# An antibody Fv against a LAGLIDADG homing endonuclease from Rotaria

Target sequence: MPPFSNRSSSVRYLDLRGFNHFGHCQYYNDQQCSSLIRSPLGNQCEFLVIEVEKRTNIIDLVNKMNNLRSLNVRCRDRNKNDNELIKWLQTRLPSTCSFAKDSKFSNDIRLWIR

Starting heavy (HC) and light (LC) chains, each numbered sequentially: VH: QVQLQESGPGLVKPSETLSLTCTVSGGSISSSDYYWGWIRQPPGKGLEWIGSINHSGKTLYNPSLKSRVTISVDTSKNQFSLKMNSMTAADTAVYYCARLKLFDDDDNSNNNYLAFDYWGQGTLVTVSS VL: QSALTQPPSVSGAPGQRVAISCTGSSANLEVLAPVHWYQQLPRTAPKLLIYGNKNRLSGVPDRFSGSQSGTSASLVITGLQPEDEADYFCQSIDLVEKRLVFGTGTKVTVL

Predicted starting complex, target first:
Amino acid sequence: MPPFSNRSSSVRYLDLRGFNHFGHCQYYNDQQCSSLIRSPLGNQCEFLVIEVEKRTNIIDLVNKMNNLRSLNVRCRDRNKNDNELIKWLQTRLPSTCSFAKDSKFSNDIRLWIR
Amino acid sequence: QVQLQESGPGLVKPSETLSLTCTVSGGSISSSDYYWGWIRQPPGKGLEWIGSINHSGKTLYNPSLKSRVTISVDTSKNQFSLKMNSMTAADTAVYYCARLKLFDDDDNSNNNYLAFDYWGQGTLVTVSS
Amino acid sequence: QSALTQPPSVSGAPGQRVAISCTGSSANLEVLAPVHWYQQLPRTAPKLLIYGNKNRLSGVPDRFSGSQSGTSASLVITGLQPEDEADYFCQSIDLVEKRLVFGTGTKVTVL
Repeated sequence: MPPFSNRSSSVRYLDLRGFNHFGHCQYYNDQQCSSLIRSPLGNQCEFLVIEVEKRTNIIDLVNKMNNLRSLNVRCRDRNKNDNELIKWLQTRLPSTCSFAKDSKFSNDIRLWIR
Repeated sequence: QVQLQESGPGLVKPSETLSLTCTVSGGSISSSDYYWGWIRQPPGKGLEWIGSINHSGKTLYNPSLKSRVTISVDTSKNQFSLKMNSMTAADTAVYYCARLKLFDDDDNSNNNYLAFDYWGQGTLVTVSS
Repeated sequence: QSALTQPPSVSGAPGQRVAISCTGSSANLEVLAPVHWYQQLPRTAPKLLIYGNKNRLSGVPDRFSGSQSGTSASLVITGLQPEDEADYFCQSIDLVEKRLVFGTGTKVTVL
């Protein structure tokens, strides 16, 4: 049993995809992303798994979550081609960000933020 | 018309195991479209999700109850069941079974929502010596 | 404690408007998943009214409406009717703890 102080204050990994095994799918909108960014859990988060509505939501998460080191994201407005979305992000995010397709999920993009 | 009905004992002694069954009629528990859940409500209090199961036996449990709860499914009888060990007076509640349906978002076709659309009428379980 | 918090009671006269808030009360619920609303008439099972914040089920009167803003969701009943006297529960998902969470419940009284 972990110590009580380690459960909430030490949480650095957030997987916000919900009940994927139950088919639950929620793309976070502008307001929900803003609420996450301002929240205590969002502020301390280093590793985030999330689904978002707009590619601009990705920009906001990367720029405004100050402790974020890794982002696994599915974006609803990726068009038909994840490569187009990655190129779009590369021109708008710091050059220190690295990108890859998540080989486990064909629709996910993984970012490493330095 | 889907209907759910809880059955089982209304009285359980402290430290013993509660065993409830939910019988589904007017629909099939074998459908891959749904999950089947147990929810309880202490008298005069709010609702607490216990856990859910699908047709293949895949379960998700409330973490606060997981150590003493087992949910199972019998597709041949169109039933699913709850066992809860180590009952105490704090477990006295009305126990509901319900269907968990995945709803699509009309405005946003890639968003899905899980909600309980059909409920049994509930069965009171009292834990008393 | 990780409940969705609702006011214990609200009241209104027939024809009036009442609003019921549903607010995440722990760090794990500060980012709300979509909220569903249930009506529970006395000595009956809950009945789903609204799913996904705002979508009314077929047969639910349009005087019931729902919305979400930030970490709070709201159920509004306009044109309050005597038959609306019931307990109302919100429900969401705690995505961090991976559990379904119900609100504390609100009794609506029609004066």

All structures and effects here come from computational prediction, and none has been confirmed by experiment.

## 1. HC 110 and 112

The first variant has aspartate in place of HC Asn110 and threonine in place of HC Asn112. Predicted affinity is higher, and this becomes the baseline.

Both sit in CDR-H3. HC Asp110 still lies against the target's Tyr27 and Arg76, and its negative charge adds a salt bridge to the arginine. HC Thr112 keeps a backbone-to-backbone hydrogen bond with target Cys25 and gives up one to His24, while its hydroxyl bonds to the backbone of Gly23 and Cys25. Either edit could explain the gain.

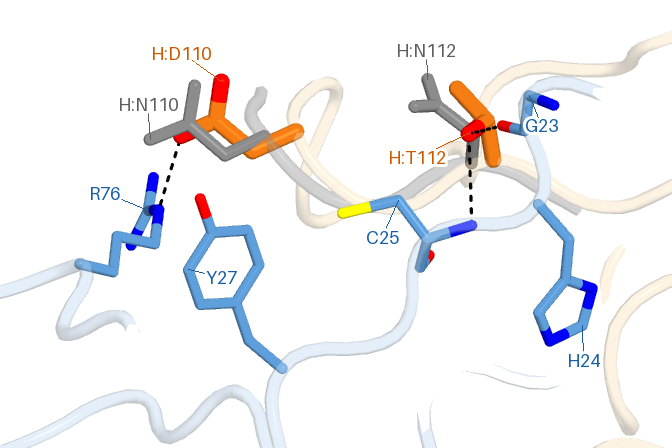
HC Asp110 and Thr112 (orange) overlay the old side chains (gray) beside target Gly23, His24, Cys25, Tyr27 and Arg76 (blue). In every panel, a dashed line is a polar contact in that particular model; some don't hold up in repeat predictions, and the text doesn't count them.

## 2. HC 110, LC 97

With glycine in place of HC Asp110 and arginine in place of LC Glu97, predicted binding is about the same. The baseline stands.

Glycine loses the salt bridge and only grazes the target, while neither residue at LC 97 makes a lasting contact. HC Ser109 gains a backbone hydrogen bond to target Arg76, which may compensate. The salt bridge appears dispensable.

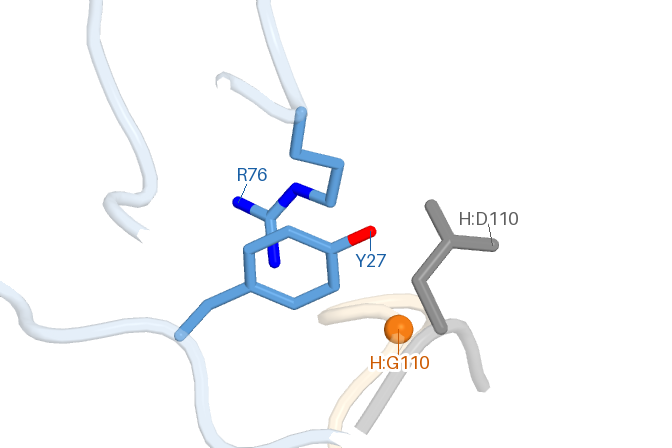
Glycine in place of HC Asp110, near target Tyr27 and Arg76.

## 3. HC 60 and 108, LC 93 and 98

This variant has tryptophan in place of HC Leu60, lysine in place of HC Asn108, and arginine in place of both LC Ile93 and LC Lys98. The calculation strongly disfavors it.

No reliable pose emerges. In the baseline, HC Leu60 and LC Ile93 both touch target Phe19, so added bulk and charge may disrupt that hydrophobic patch. Lysine at HC 108 also replaces a hydrogen-bond partner of target Arg76 with a like charge.

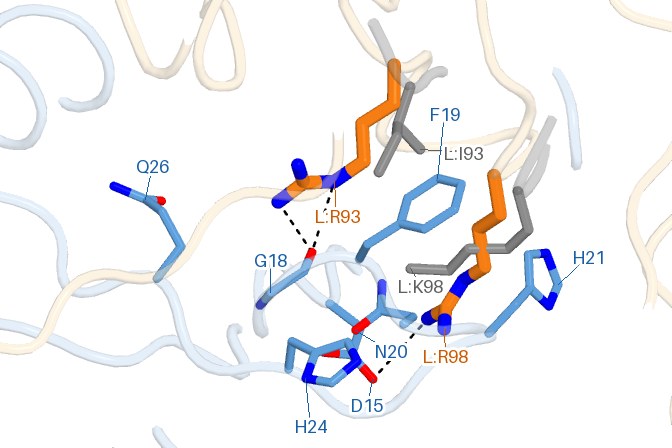
Arginines at LC 93 and 98, with target Asp15, Phe19 and His24.

## 4. HC 60, LC 33, 96 and 98

Tyrosine goes in place of both HC Leu60 and LC Lys98, glycine in place of LC Ala33, and proline in place of LC Val96. Predicted binding is much weaker.

The model cannot place this variant confidently. LC 33 and 96 had little contact to lose, but LC Lys98 lay against target Phe19 and bonded to the Asp15 backbone. Tyrosine may not reproduce that reach, and could crowd HC 60.

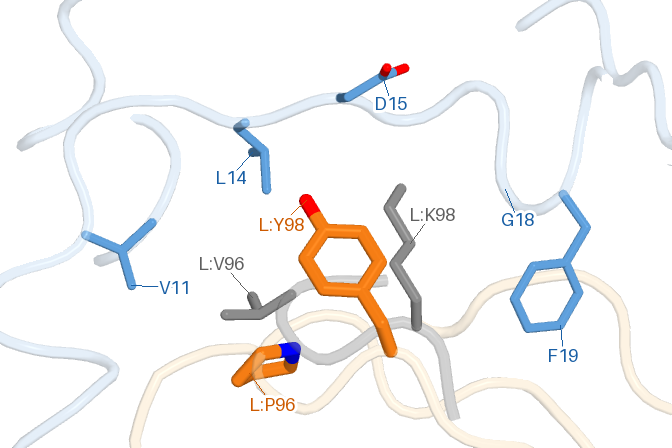
LC Tyr98 and Pro96, laid onto the baseline pose near target Val11, Leu14, Asp15 and Phe19.

## 5. HC 111, LC 93, 96 and 98

Here valine is in place of HC Asn111, leucine in place of both LC Ile93 and LC Lys98, and methionine in place of LC Val96. Predicted affinity is far lower.

The pose is uncertain. The side chains of HC Asn111 and LC Lys98 bonded to the target backbone at Tyr27 and Asp15, respectively. Their hydrocarbon replacements cannot, which plausibly contributes.

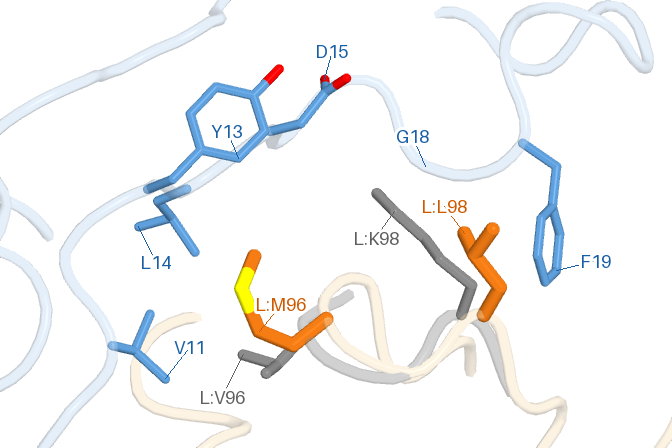
LC Met96 and Leu98, laid onto the baseline pose near target Val11, Leu14, Asp15 and Phe19.

## 6. HC 102, LC 34, 95 and 96

The edits are valine in place of HC Leu102, leucine in place of LC Pro34, alanine in place of LC Leu95, and tyrosine in place of LC Val96. Together they are predicted to be harmful.

The modelled complex is unreliable. HC Leu102 covered target Gly23, and LC Leu95 covered Leu16 and Gly18, so shorter side chains may leave gaps. The proline that rested on target Gln26 is also gone.

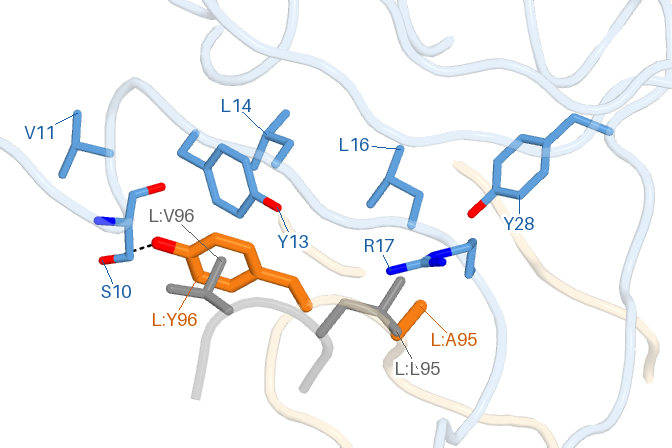
LC Ala95 and Tyr96, with target Val11, Leu14, Leu16 and Arg17.

## 7. HC 60 and 112

Methionine in place of HC Leu60 and isoleucine in place of HC Thr112 are predicted to be very harmful as a pair.

No dependable pose results. Isoleucine is branched like threonine but lacks the hydroxyl that bonded to the backbone of target Gly23 and Cys25. That is a plausible cause, though flexible methionine may also fit target Phe19 and Phe22 less well.

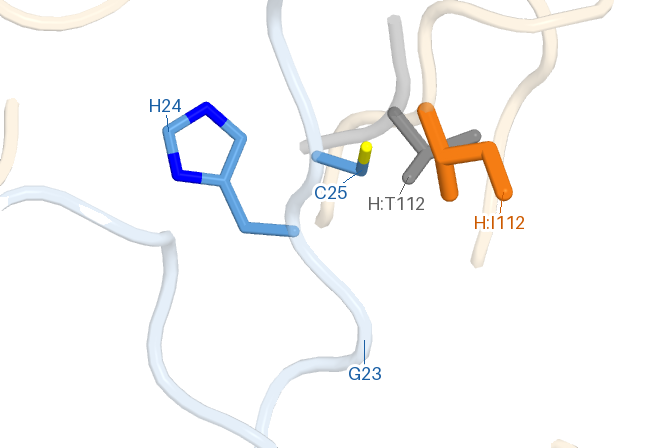
Isoleucine in place of HC Thr112, beside target Gly23, His24 and Cys25.

## 8. HC 58, LC 30, 33 and 93

This variant carries isoleucine in place of HC Lys58, valine in place of LC Glu30, leucine in place of LC Ala33, and proline in place of LC Ile93. Predicted binding is much stronger, making it the new baseline.

HC Ile58 and LC Leu33 settle against target His21 and Gln26, respectively, which their predecessors only brushed. LC Val30 gives up a hydrogen bond to the target Leu41 backbone and nestles among Leu36, Ser39 and Leu41, a largely nonpolar site. LC Pro93 retains contact with target Phe19 and His24. Elsewhere, HC Tyr35 and HC Asn54 gain bonds to the backbone of target Phe22 and His21. Better hydrophobic packing is a likely explanation, but no edit is isolated.

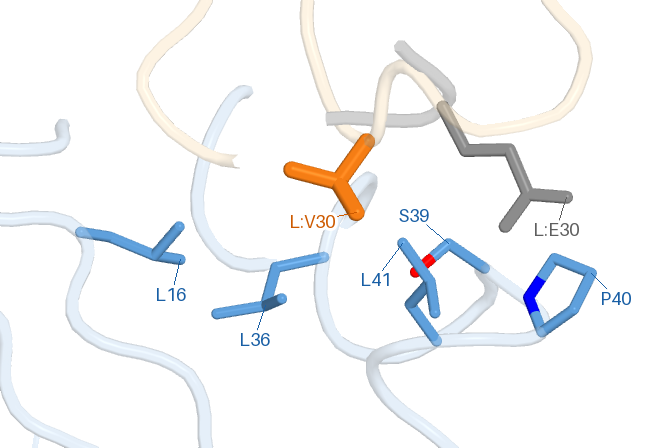
Valine in place of LC Glu30, among target Leu36, Ser39, Pro40 and Leu41.

## 9. HC 60 and 113

Isoleucine in place of HC Leu60, with tryptophan in place of HC Tyr113, is predicted to be harmless but brings no gain. The baseline is unchanged.

Isoleucine matches leucine's size and still meets target Phe19 and Phe22. Either aromatic at HC 113 only skims target His24.

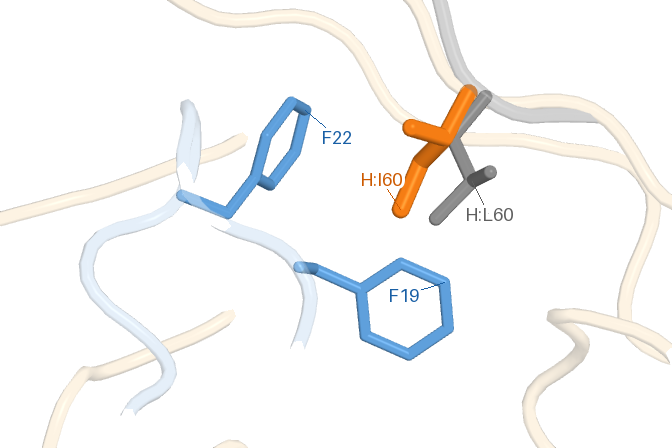
Isoleucine in place of HC Leu60, with target Phe19 and Phe22.

## 10. HC 102, 111 and 112, LC 98

With glutamine in place of HC Leu102, tyrosine in place of HC Asn111, isoleucine in place of HC Thr112, and threonine in place of LC Lys98, predicted affinity is much lower.

The model finds no convincing arrangement. The last three edits all replace side chains that bond to the target backbone, and losing these anchors together may be the cause.

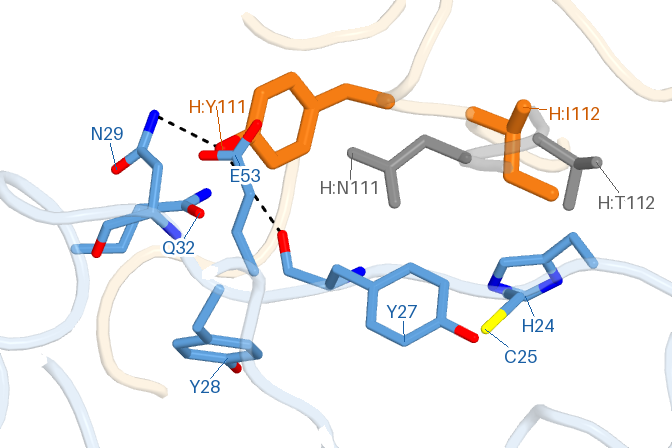
HC Tyr111 and Ile112, with target His24, Cys25, Tyr27 and Tyr28.

## 11. HC 35 and 110, LC 33 and 97

Tryptophan goes in place of HC Tyr35, glutamate in place of HC Asp110, arginine in place of LC Leu33, and histidine in place of LC Glu97. The set is heavily disfavored by the calculation.

Without a trustworthy pose, the reasons are tentative. Tryptophan may crowd target Phe22, and arginine puts a charge where leucine met target Gln26. LC Glu97's salt bridge to target Arg7, present in this baseline, is also forfeited.

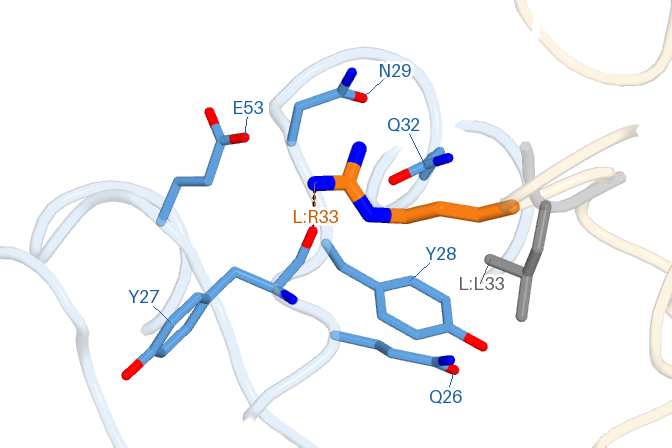
Arginine in place of LC Leu33, near target Gln26, Tyr27 and Tyr28.

## 12. HC 52, LC 27, 33 and 98

This variant has glycine in place of HC Ser52, serine in place of LC Ala27, aspartate in place of LC Leu33, and glutamate in place of LC Lys98. Predicted binding is far weaker.

Its placement is unresolved. Glutamate cannot donate lysine's hydrogen bonds to the backbone of target Asp15 and Arg17, and Asp15 may repel it. The edits at HC 52 and LC 33 could also loosen packing on target Phe22 and Gln26.

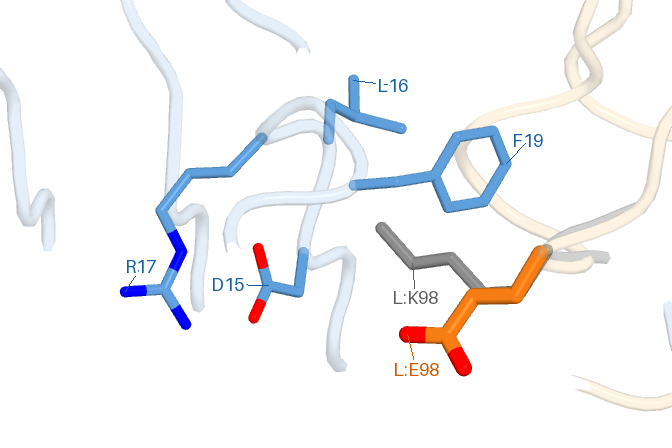
Glutamate in place of LC Lys98, laid onto the baseline pose near target Asp15, Arg17 and Phe19.

## 13. HC 112, LC 95

Serine in place of HC Thr112 and glutamate in place of LC Leu95 give much lower predicted affinity.

Serine keeps a hydroxyl yet loses the bonds to target Gly23 and Cys25, so threonine's methyl may help orient it. Glutamate bonds to the target Phe19 backbone but abandons leucine's packing on Leu16, Gly18 and Gln26. CDR-H2 also loses contacts with target His21 and Phe22.

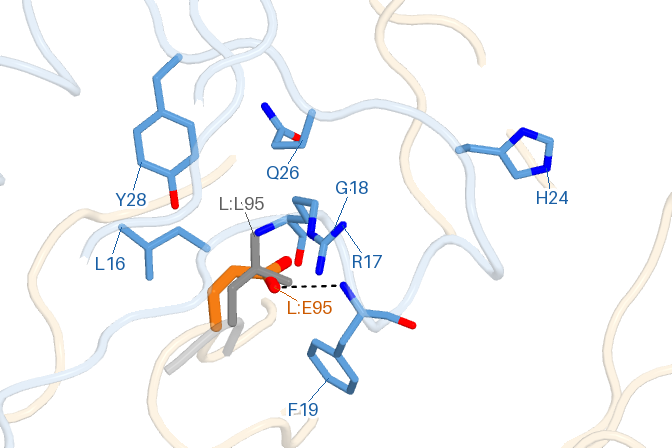
Glutamate in place of LC Leu95, with target Leu16, Gly18, Phe19 and Gln26.

## 14. HC 35 and 101, LC 29 and 94

The edits are alanine in place of HC Tyr35, arginine in place of HC Lys101, isoleucine in place of LC Leu29, and asparagine in place of LC Asp94. They are predicted to be helpful and enter the baseline.

HC Ala35 still touches target Phe22 but loses tyrosine's hydrogen bond, and the other edited residues make little or no contact. Target Arg17 gains packing from LC Leu95 and loses a bond from LC Lys98. These contacts do not explain the improvement.

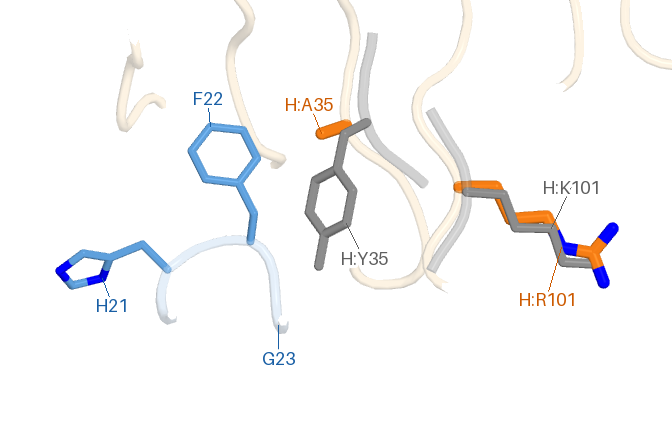
HC Ala35 and Arg101, with target His21, Phe22 and Gly23.

## 15. HC 52, 60 and 110, LC 99

Arginine goes in place of HC Ser52, asparagine in place of HC Leu60, glutamate in place of HC Asp110, and leucine in place of LC Arg99. Predicted binding is much weaker.

HC Arg52 bonds to the target Phe19 backbone, but HC 52, 54 and 60 all come away from Phe22, and HC Asn60 scarcely reaches Phe19. Contacts at HC 110 and LC 99 are unchanged, which points to lost packing on the two aromatic rings.

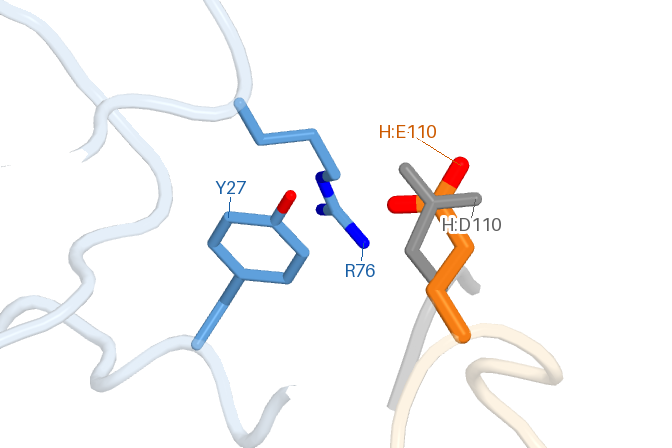
Glutamate in place of HC Asp110, beside target Tyr27 and Arg76.

## What the predictions favor

The best design is variant 14, which combines the edits of variants 1, 8 and 14 and has much higher predicted affinity than the start.

Final sequences: VH: QVQLQESGPGLVKPSETLSLTCTVSGGSISSSDYAWGWIRQPPGKGLEWIGSINHSGITLYNPSLKSRVTISVDTSKNQFSLKMNSMTAADTAVYYCARLRLFDDDDNSDNTYLAFDYWGQGTLVTVSS VL: QSALTQPPSVSGAPGQRVAISCTGSSANIVVLLPVHWYQQLPRTAPKLLIYGNKNRLSGVPDRFSGSQSGTSASLVITGLQPEDEADYFCQSPNLVEKRLVFGTGTKVTVL

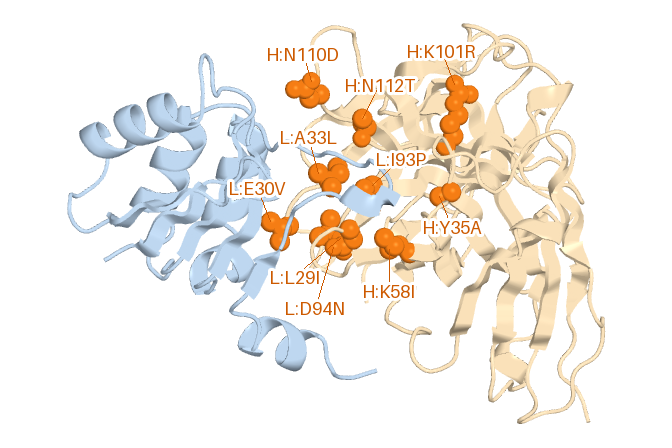
The final complex, with the target pale blue, the binder pale orange and changed side chains as orange spheres.

The predictions favor nonpolar cover for target Phe19 and Phe22, from leucine or isoleucine at HC 60 and leucines at HC 114 and LC 100. Aliphatic side chains also suit HC 58 against target His21, HC 102 against Gly23, LC 30 against Leu36 and Leu41, LC 33 against Gln26, and LC 95 across Leu16 to Phe19.

The favored polar anchors bond to the target backbone: HC Asn54 to His21, HC Thr112 to Gly23 and Cys25, HC Asn111 to Tyr27, and LC Lys98 to Asp15. HC 110 tolerates aspartate or glycine, and HC 35 can be as small as alanine.

The calculation disfavors variants that replace HC Asn111, HC Thr112 or LC Lys98, put aromatic or polar residues at HC 60, or add charge at LC 33, 93 or 95. Because every variant combines edits, these preferences are inferred from groups of changes.